Student: What is the target, and where does the binder sit?

Tutor: It is a PIN domain-containing protein from Enterococcus. A 63-residue helical minibinder lies against a site made mostly of helices and loops. The effects on binding are plausible, but they and the structures are computed, not measured.

Student: The target's sequence is: MTKYKAKRVVIDTNVILDYLLGRGSKSHQEAIKQIYNSSIYGLCEGVITASTLTDLFYILDGAAGVDARREVKKLIQVHTVLTVTEADCLQALDSTMTDFEDAVLAACAKRNQIDSLVTTNTADFESSGLIVYTVAEFVQQLKRG

The starting binder, our first reference, is: GLSPEAIRKLSKKVLAALPDEERERLISVQREAAAALGEEMFQAGADYLVKTARKHGIEVDLN

Here is the predicted structure of the unmutated complex.
Amino acid sequence: MTKYKAKRVVIDTNVILDYLLGRGSKSHQEAIKQIYNSSIYGLCEGVITASTLTDLFYILDGAAGVDARREVKKLIQVHTVLTVTEADCLQALDSTMTDFEDAVLAACAKRNQIDSLVTTNTADFESSGLIVYTVAEFVQQLKRG
Amino acid sequence: GLSPEAIRKLSKKVLAALPDEERERLISVQREAAAALGEEMFQAGADYLVKTARKHGIEVDLN
Repeated sequence: MTKYKAKRVVIDTNVILDYLLGRGSKSHQEAIKQIYNSSIYGLCEGVITASTLTDLFYILDGAAGVDARREVKKLIQVHTVLTVTEADCLQALDSTMTDFEDAVLAACAKRNQIDSLVTTNTADFESSGLIVYTVAEFVQQLKRG
Repeated sequence: GLSPEAIRKLSKKVLAALPDEERERLISVQREAAAALGEEMFQAGADYLVKTARKHGIEVDLN
């Protein structure tokens, strides 16, 4: 009997924003929904950080036609949510990454032994030390036949 | 039907518990359901998950 382990992937804030705010092409929206559905079924483990949730709430609260509280609650219900620690921030300050928030996200992922991240802009995470996927690339990883 | 949260909890239990052949069959069905993107196909995948859980004596928690 083979031990089953779903692939864990950290989901960057902008992927979630694209979905919730209807940004990007139809195929982009469909790819994000497939990742969400796959996470709900346990075919992968979608991971977000507590800092991502605070960023999302701030942005969504300012968006017309979006109930930020409801959307953040739904995200918590179907994702693994990681704490963000002082150690993550200290590691991020030592990082060569230019964006502090991205560096904290990468540090948090590494502390939790998560090696993969999905983003809308792979350049932002080039020096993170993570395996970085676009949304489309990660959908290809979810396919097996 | 089950909420997305309940589906996630159940699917993790079932995938961990199934023999390899049955697990791969469930994964195949779920992969198709996830890719179809329609509510009907998503619900069909969830119904299949529940049926699979009950066949293998795994409790389905509705809360």

What does phenylalanine in place of Leu15, in the binder's first helix, do?

Tutor: Predicted binding is weaker. Both side chains rest against target Tyr4 and Gly42, so the contacts don't explain the loss. The rigid ring may simply fit less well.

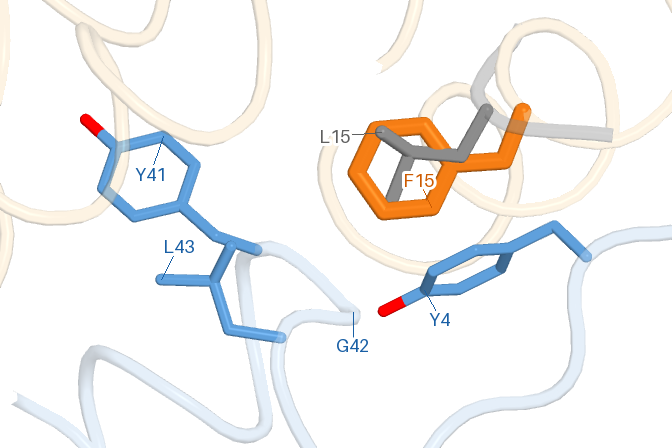
Phenylalanine in place of Leu15 near target Tyr4 and Gly42, with the old side chain gray, the new orange and target residues blue. In every panel, a dashed line is a polar contact in that particular model; a bond that most other predictions lack is treated as absent in the text.

Student: And phenylalanine in place of Arg23, in the second helix?

Tutor: That variant is a far poorer predicted binder. The ring still meets target Tyr4 but cannot make arginine's hydrogen bond to the backbone of target Thr2. Binder Asp20 also loses hold of that threonine, suggesting this whole edge loosens.

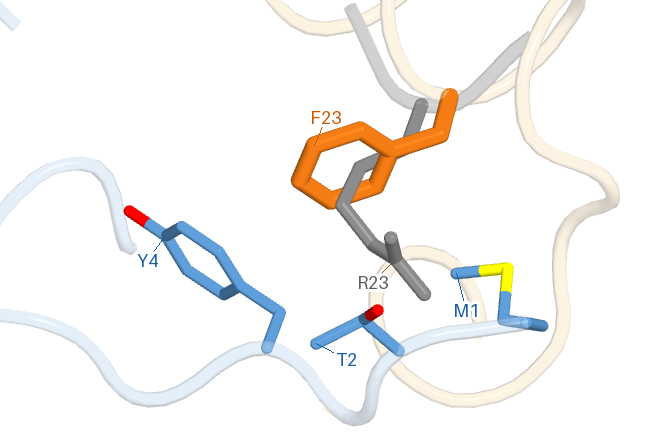
Phenylalanine in place of Arg23, near target Met1, Thr2 and Tyr4.

Student: What about isoleucine in place of Arg23, glutamine of Glu24, glutamate of Arg31 and alanine of Leu37?

Tutor: Together they are predicted to weaken binding greatly. Hydrogen bonds to target Thr2 and Leu142 disappear with the arginines. In the binder's loop, alanine makes a backbone hydrogen bond to target Lys33 but lacks leucine's packing against target Glu30, Lys33 and Gln34. No single replacement can be blamed.

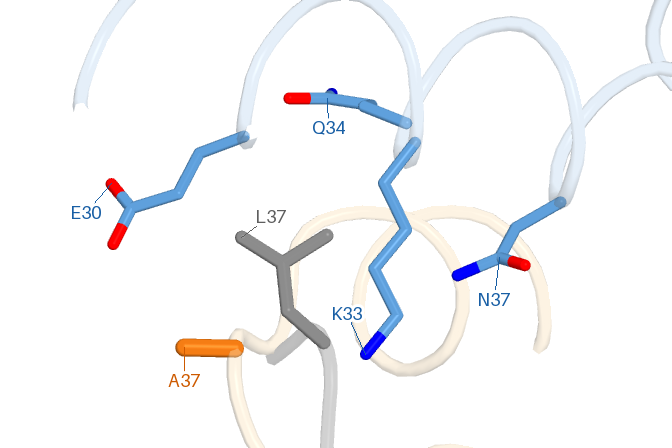
Alanine in place of Leu37, near target Glu30, Lys33 and Gln34.

Student: Glutamate in place of Pro4, early in the first helix?

Tutor: Predicted binding is about the same. Either residue lies against target Ile40, so that contact apparently doesn't require proline's ring. The reference keeps proline.

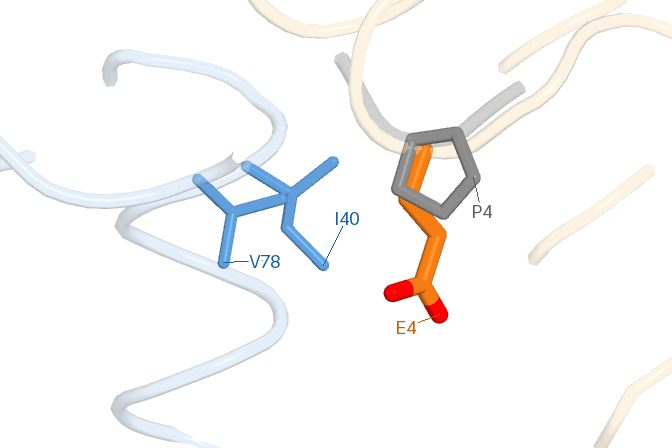
Glutamate in place of Pro4, near target Ile40 and Val78.

Student: Next door, arginine in place of Glu5?

Tutor: Predicted binding is essentially unchanged, and glutamate stays. Both touch the uncharged target Gln77, which may be why reversing the charge matters little.

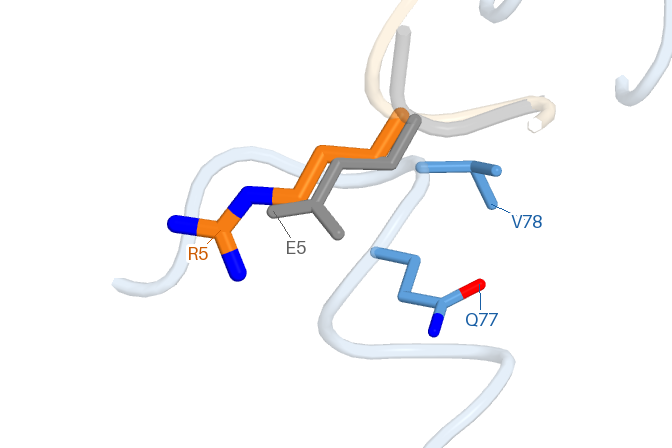
Arginine in place of Glu5, near target Gln77 and Val78.

Student: Suppose we have methionine in place of Pro4, alanine of Leu15, serine of Arg31 and glutamate of Leu37.

Tutor: Predicted binding is much weaker, and the binder shifts position. Methionine still meets target Ile40, but alanine no longer reaches target Gly42, and glutamate finds no lasting partner. Serine sits by target Gln34 and Asn37, whereas arginine reaches target Leu142 and Lys143. Putting a negative charge near target Glu30 may contribute.

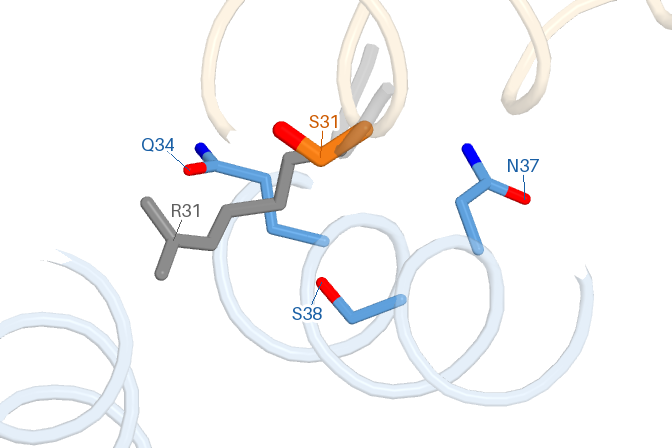
Serine in place of Arg31, near target Gln34, Asn37 and Ser38, with the old binder overlaid on the new pose.

Student: How does tryptophan in place of Ala33, in the second helix, fare?

Tutor: It is predicted to weaken binding. Alanine nestles against target Tyr41, while the much larger tryptophan only grazes it. Binder Ser11 also switches its hydrogen bond from that tyrosine's backbone to target Ile40's. There is probably too little room for the ring.

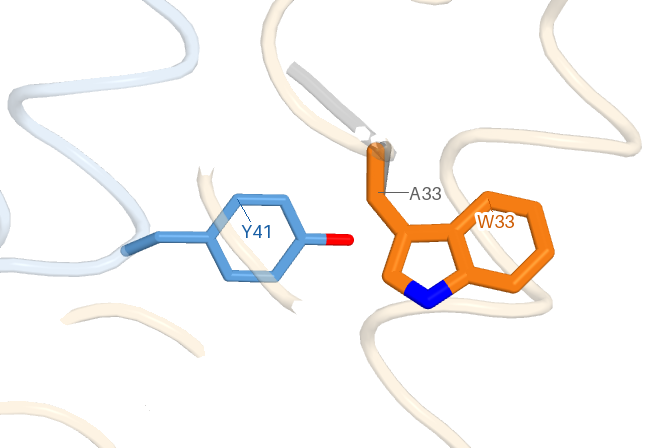
Tryptophan in place of Ala33, beside target Tyr41.

Student: And threonine in place of Leu15, glutamate of Asp20, aspartate of Glu24 and serine of Ala34?

Tutor: This is a much poorer predicted binder. Binder position 15 lets go of target Tyr4 and Gly42, and position 20 of target Met1 and Thr2, while position 24 has no stable contact either way. Serine keeps target Asn37 but loses target Tyr41. Even modest chemical changes can together strip away several contacts.

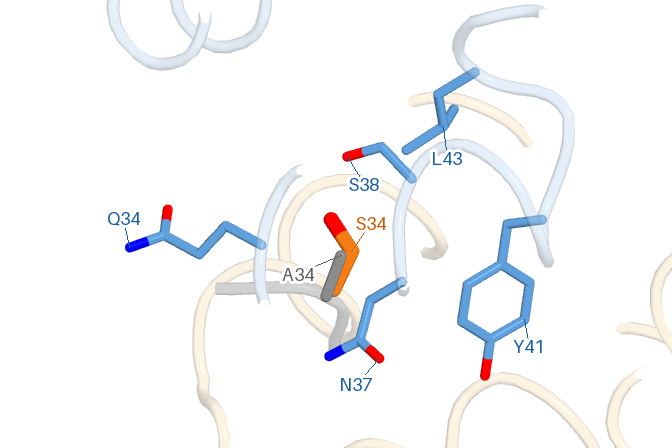
Serine in place of Ala34, near target Asn37, Ser38 and Tyr41.

Student: What of lysine in place of Glu5, phenylalanine of Ile7, glutamine of Arg31 and glutamate of Ala34?

Tutor: Predicted binding is far weaker. The variant cannot be placed reliably, so its contacts are unknown. In the reference, binder Ile7 and Ala34 both touch target Tyr41, and larger residues might crowd it, but that is conjecture.

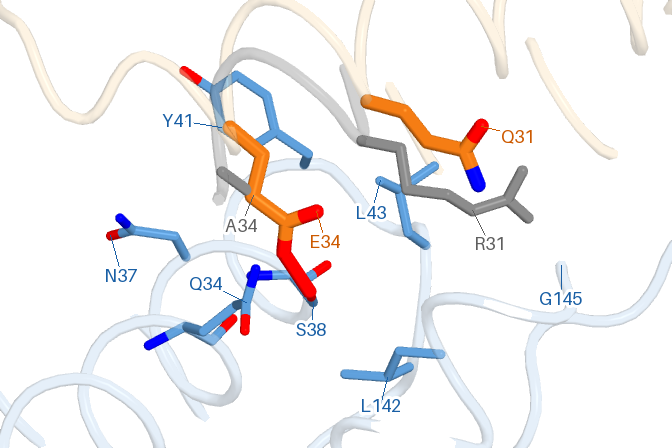
Glutamate in place of Ala34 and glutamine in place of Arg31, with target Asn37, Tyr41 and Leu142.

Student: Histidine in place of Gln30, in the second helix?

Tutor: Predicted binding is stronger, and this variant becomes the reference. Histidine keeps glutamine's packing against target Tyr41 and Leu43 and adds a hydrogen bond to the tyrosine's backbone, although binder Ser11 loses its own. Binder Arg31 gains contact with target Leu43, and binder Ala34 with target Ser38. A compact ring that can both pack and donate a hydrogen bond seems to suit this spot.

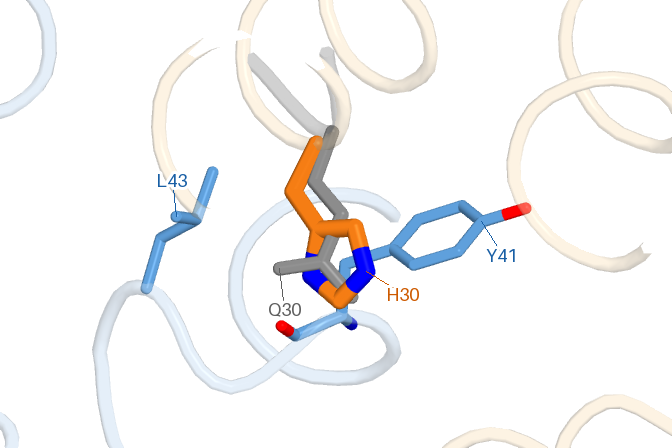
Histidine in place of Gln30, near target Tyr41 and Leu43.

Student: From there, leucine in place of Pro4, arginine of Glu5, glutamine of His30 and valine of Ala46?

Tutor: Predicted binding hardly changes, so the reference stands. Leucine adds contact with target Gln77 and Val78, and binder Arg5 gains a backbone hydrogen bond to that glutamine. Meanwhile, binder positions 30 and 46 lose their hydrogen bonds to target Tyr41. Gains and losses may cancel.

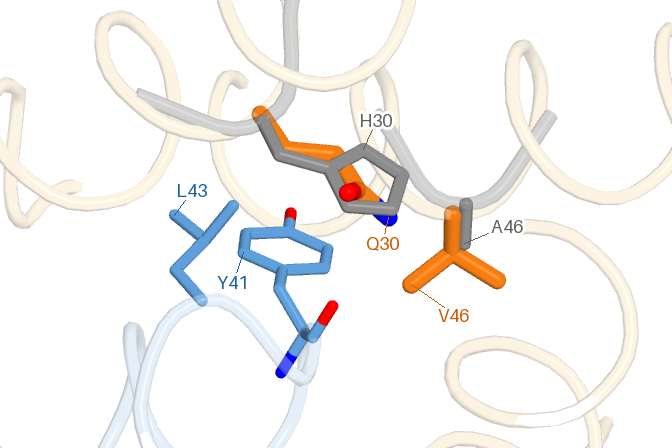
Glutamine in place of His30 and valine in place of Ala46, near target Tyr41 and Leu43.

Student: How about phenylalanine in place of Leu18, asparagine of Asp20, serine of Arg31 and phenylalanine of Leu37?

Tutor: That set is predicted to weaken binding sharply. Binder position 18 has little contact to lose, but asparagine drops aspartate's hydrogen bonds to target Thr2, and serine drops arginine's to target Leu142. Binder Phe37 packs against target Glu30 but no longer against Lys33 or Gln34 beside it. The damage may well be shared.

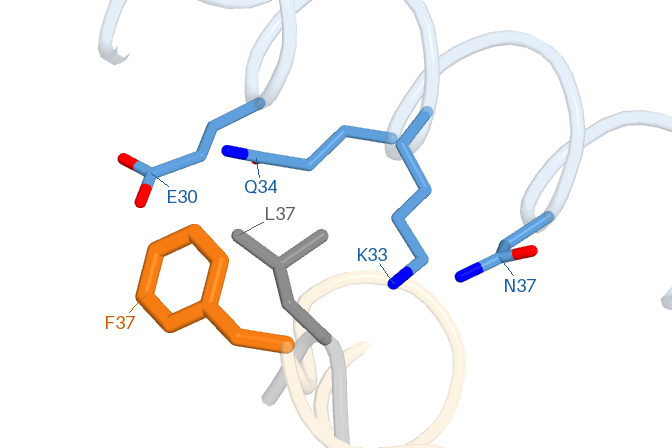
Phenylalanine in place of Leu37, near target Glu30, Lys33 and Gln34.

Student: What does arginine in place of Glu5 do alone, now that the binder has His30?

Tutor: Again, predicted binding is about level. Arginine leans on target Gln77 just as glutamate does, and the reference is unchanged.

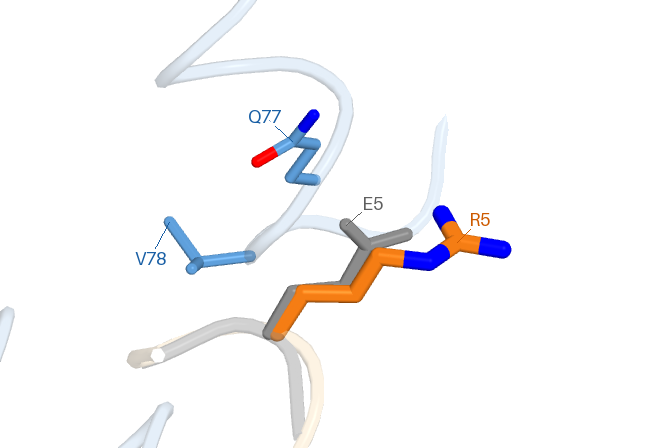
Arginine in place of Glu5, beside target Gln77 and Val78.

Student: And arginine in place of Glu5, glutamate of Ala16, valine of Ala46 and proline of Leu62?

Tutor: This is a better predicted binder and the new reference. Binder Arg5 now hydrogen-bonds with target Gln77 and the backbone of target Ile76, while binder Ser3, Pro4 and Arg8 also engage that glutamine. Glutamate, like alanine, only brushes target Tyr4. Valine, in the third helix, loses a backbone hydrogen bond to target Tyr41, and binder position 62 still has no lasting contact. The first helix may be better seated, but arginine alone makes no clear difference, so credit belongs to the combination.

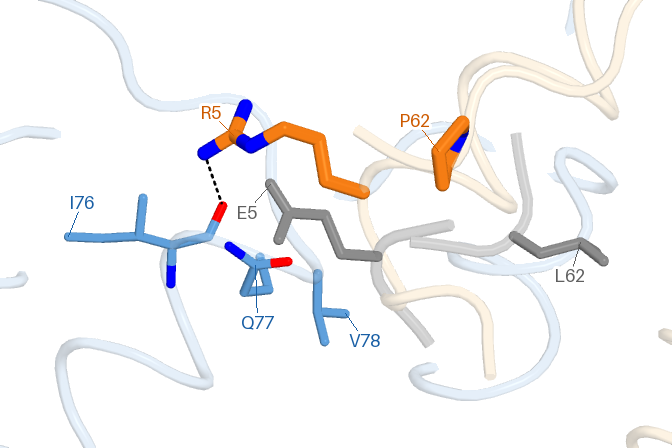
Arginine in place of Glu5 and proline in place of Leu62, with target Ile76, Gln77 and Val78.

Student: What about leucine in place of Ile27, serine of Ala35, histidine of Leu37 and leucine of Phe42?

Tutor: Predicted binding is much weaker. Serine changes little, but binder Leu27 loses target Leu43, and histidine retains only target Glu30. Binder Leu42 keeps target Tyr41 without the ring's reach to target Asn37 and Ile40. Some hydrogen bonds around target Gln77 go too. Thinner packing is a likely cause.

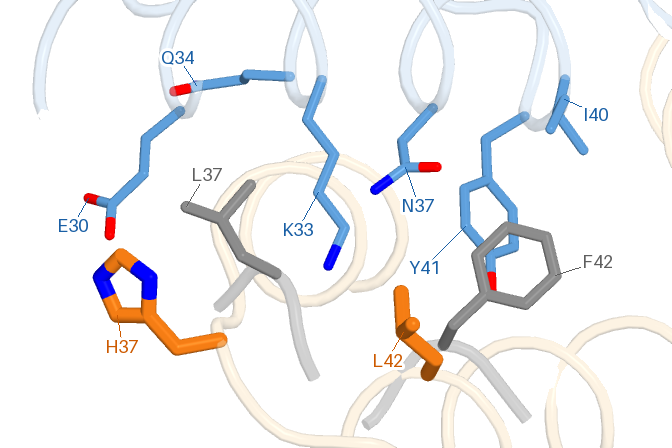
Histidine in place of Leu37 and leucine in place of Phe42, near target Glu30, Asn37, Ile40 and Tyr41.

Student: And tyrosine in place of each of Arg5, Leu15 and Leu37, with threonine in place of Ala35?

Tutor: The variant is a poorer predicted binder. Binder Tyr15 gains a hydrogen bond to target Tyr41's backbone, binder Tyr37 gains one to target Glu30, and threonine settles against target Gln34. However, arginine's bond to target Ile76 goes, as does binder Leu37's hold on target Lys33 and Gln34. New hydrogen bonds may not repay those losses, since polar groups must shed water to form them.

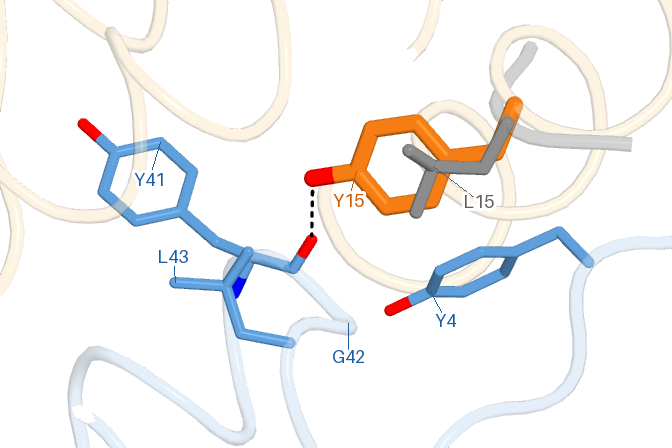
Tyrosine in place of Leu15, near target Tyr4, Tyr41 and Gly42.

Student: Which design comes out best overall?

Tutor: The current reference: GLSPRAIRKLSKKVLEALPDEERERLISVHREAAAALGEEMFQAGVDYLVKTARKHGIEVDPN

It carries arginine in place of Glu5, glutamate of Ala16, histidine of Gln30, valine of Ala46 and proline of Leu62. Its predicted binding is far stronger than the starting design's.

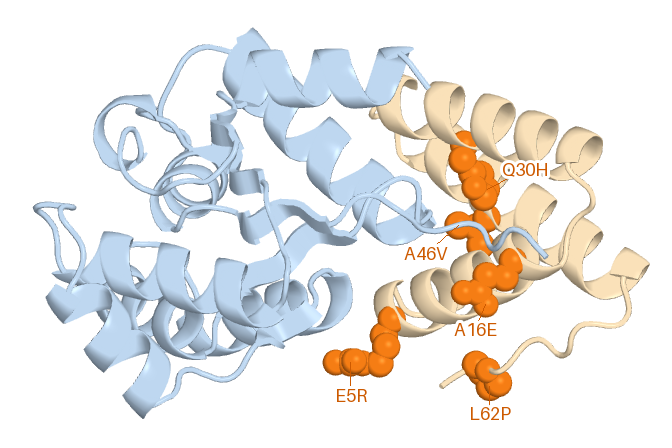
The final complex, with the target pale blue, the binder pale orange and side chains that differ from the start as orange spheres.

Student: So what does this target want from a binder?

Tutor: The predictions favor close packing around target Ile40, Tyr41 and Leu43. On the binder, that means hydrophobic Ile7, Ile27 and Phe42, small Ala33 and Ala34, and histidine at 30. Histidine is the only replacement to help on its own, though its hydrogen bond is absent from the final model.

Around that core, they favor binder leucines at 15 and 37, and arginines that can reach the target's backbone: Arg8 and Arg31, and Arg5 alongside its companion replacements. Binder Arg23 is also worth keeping, although in the final model it only rests against target Tyr4.

They argue against phenylalanine at binder positions 15 or 23 and tryptophan at 33. Every variant replacing binder Arg31 or Leu37 is also a poorer predicted binder, though neither is ever changed alone. Binder positions 4 and 5 appear the most tolerant.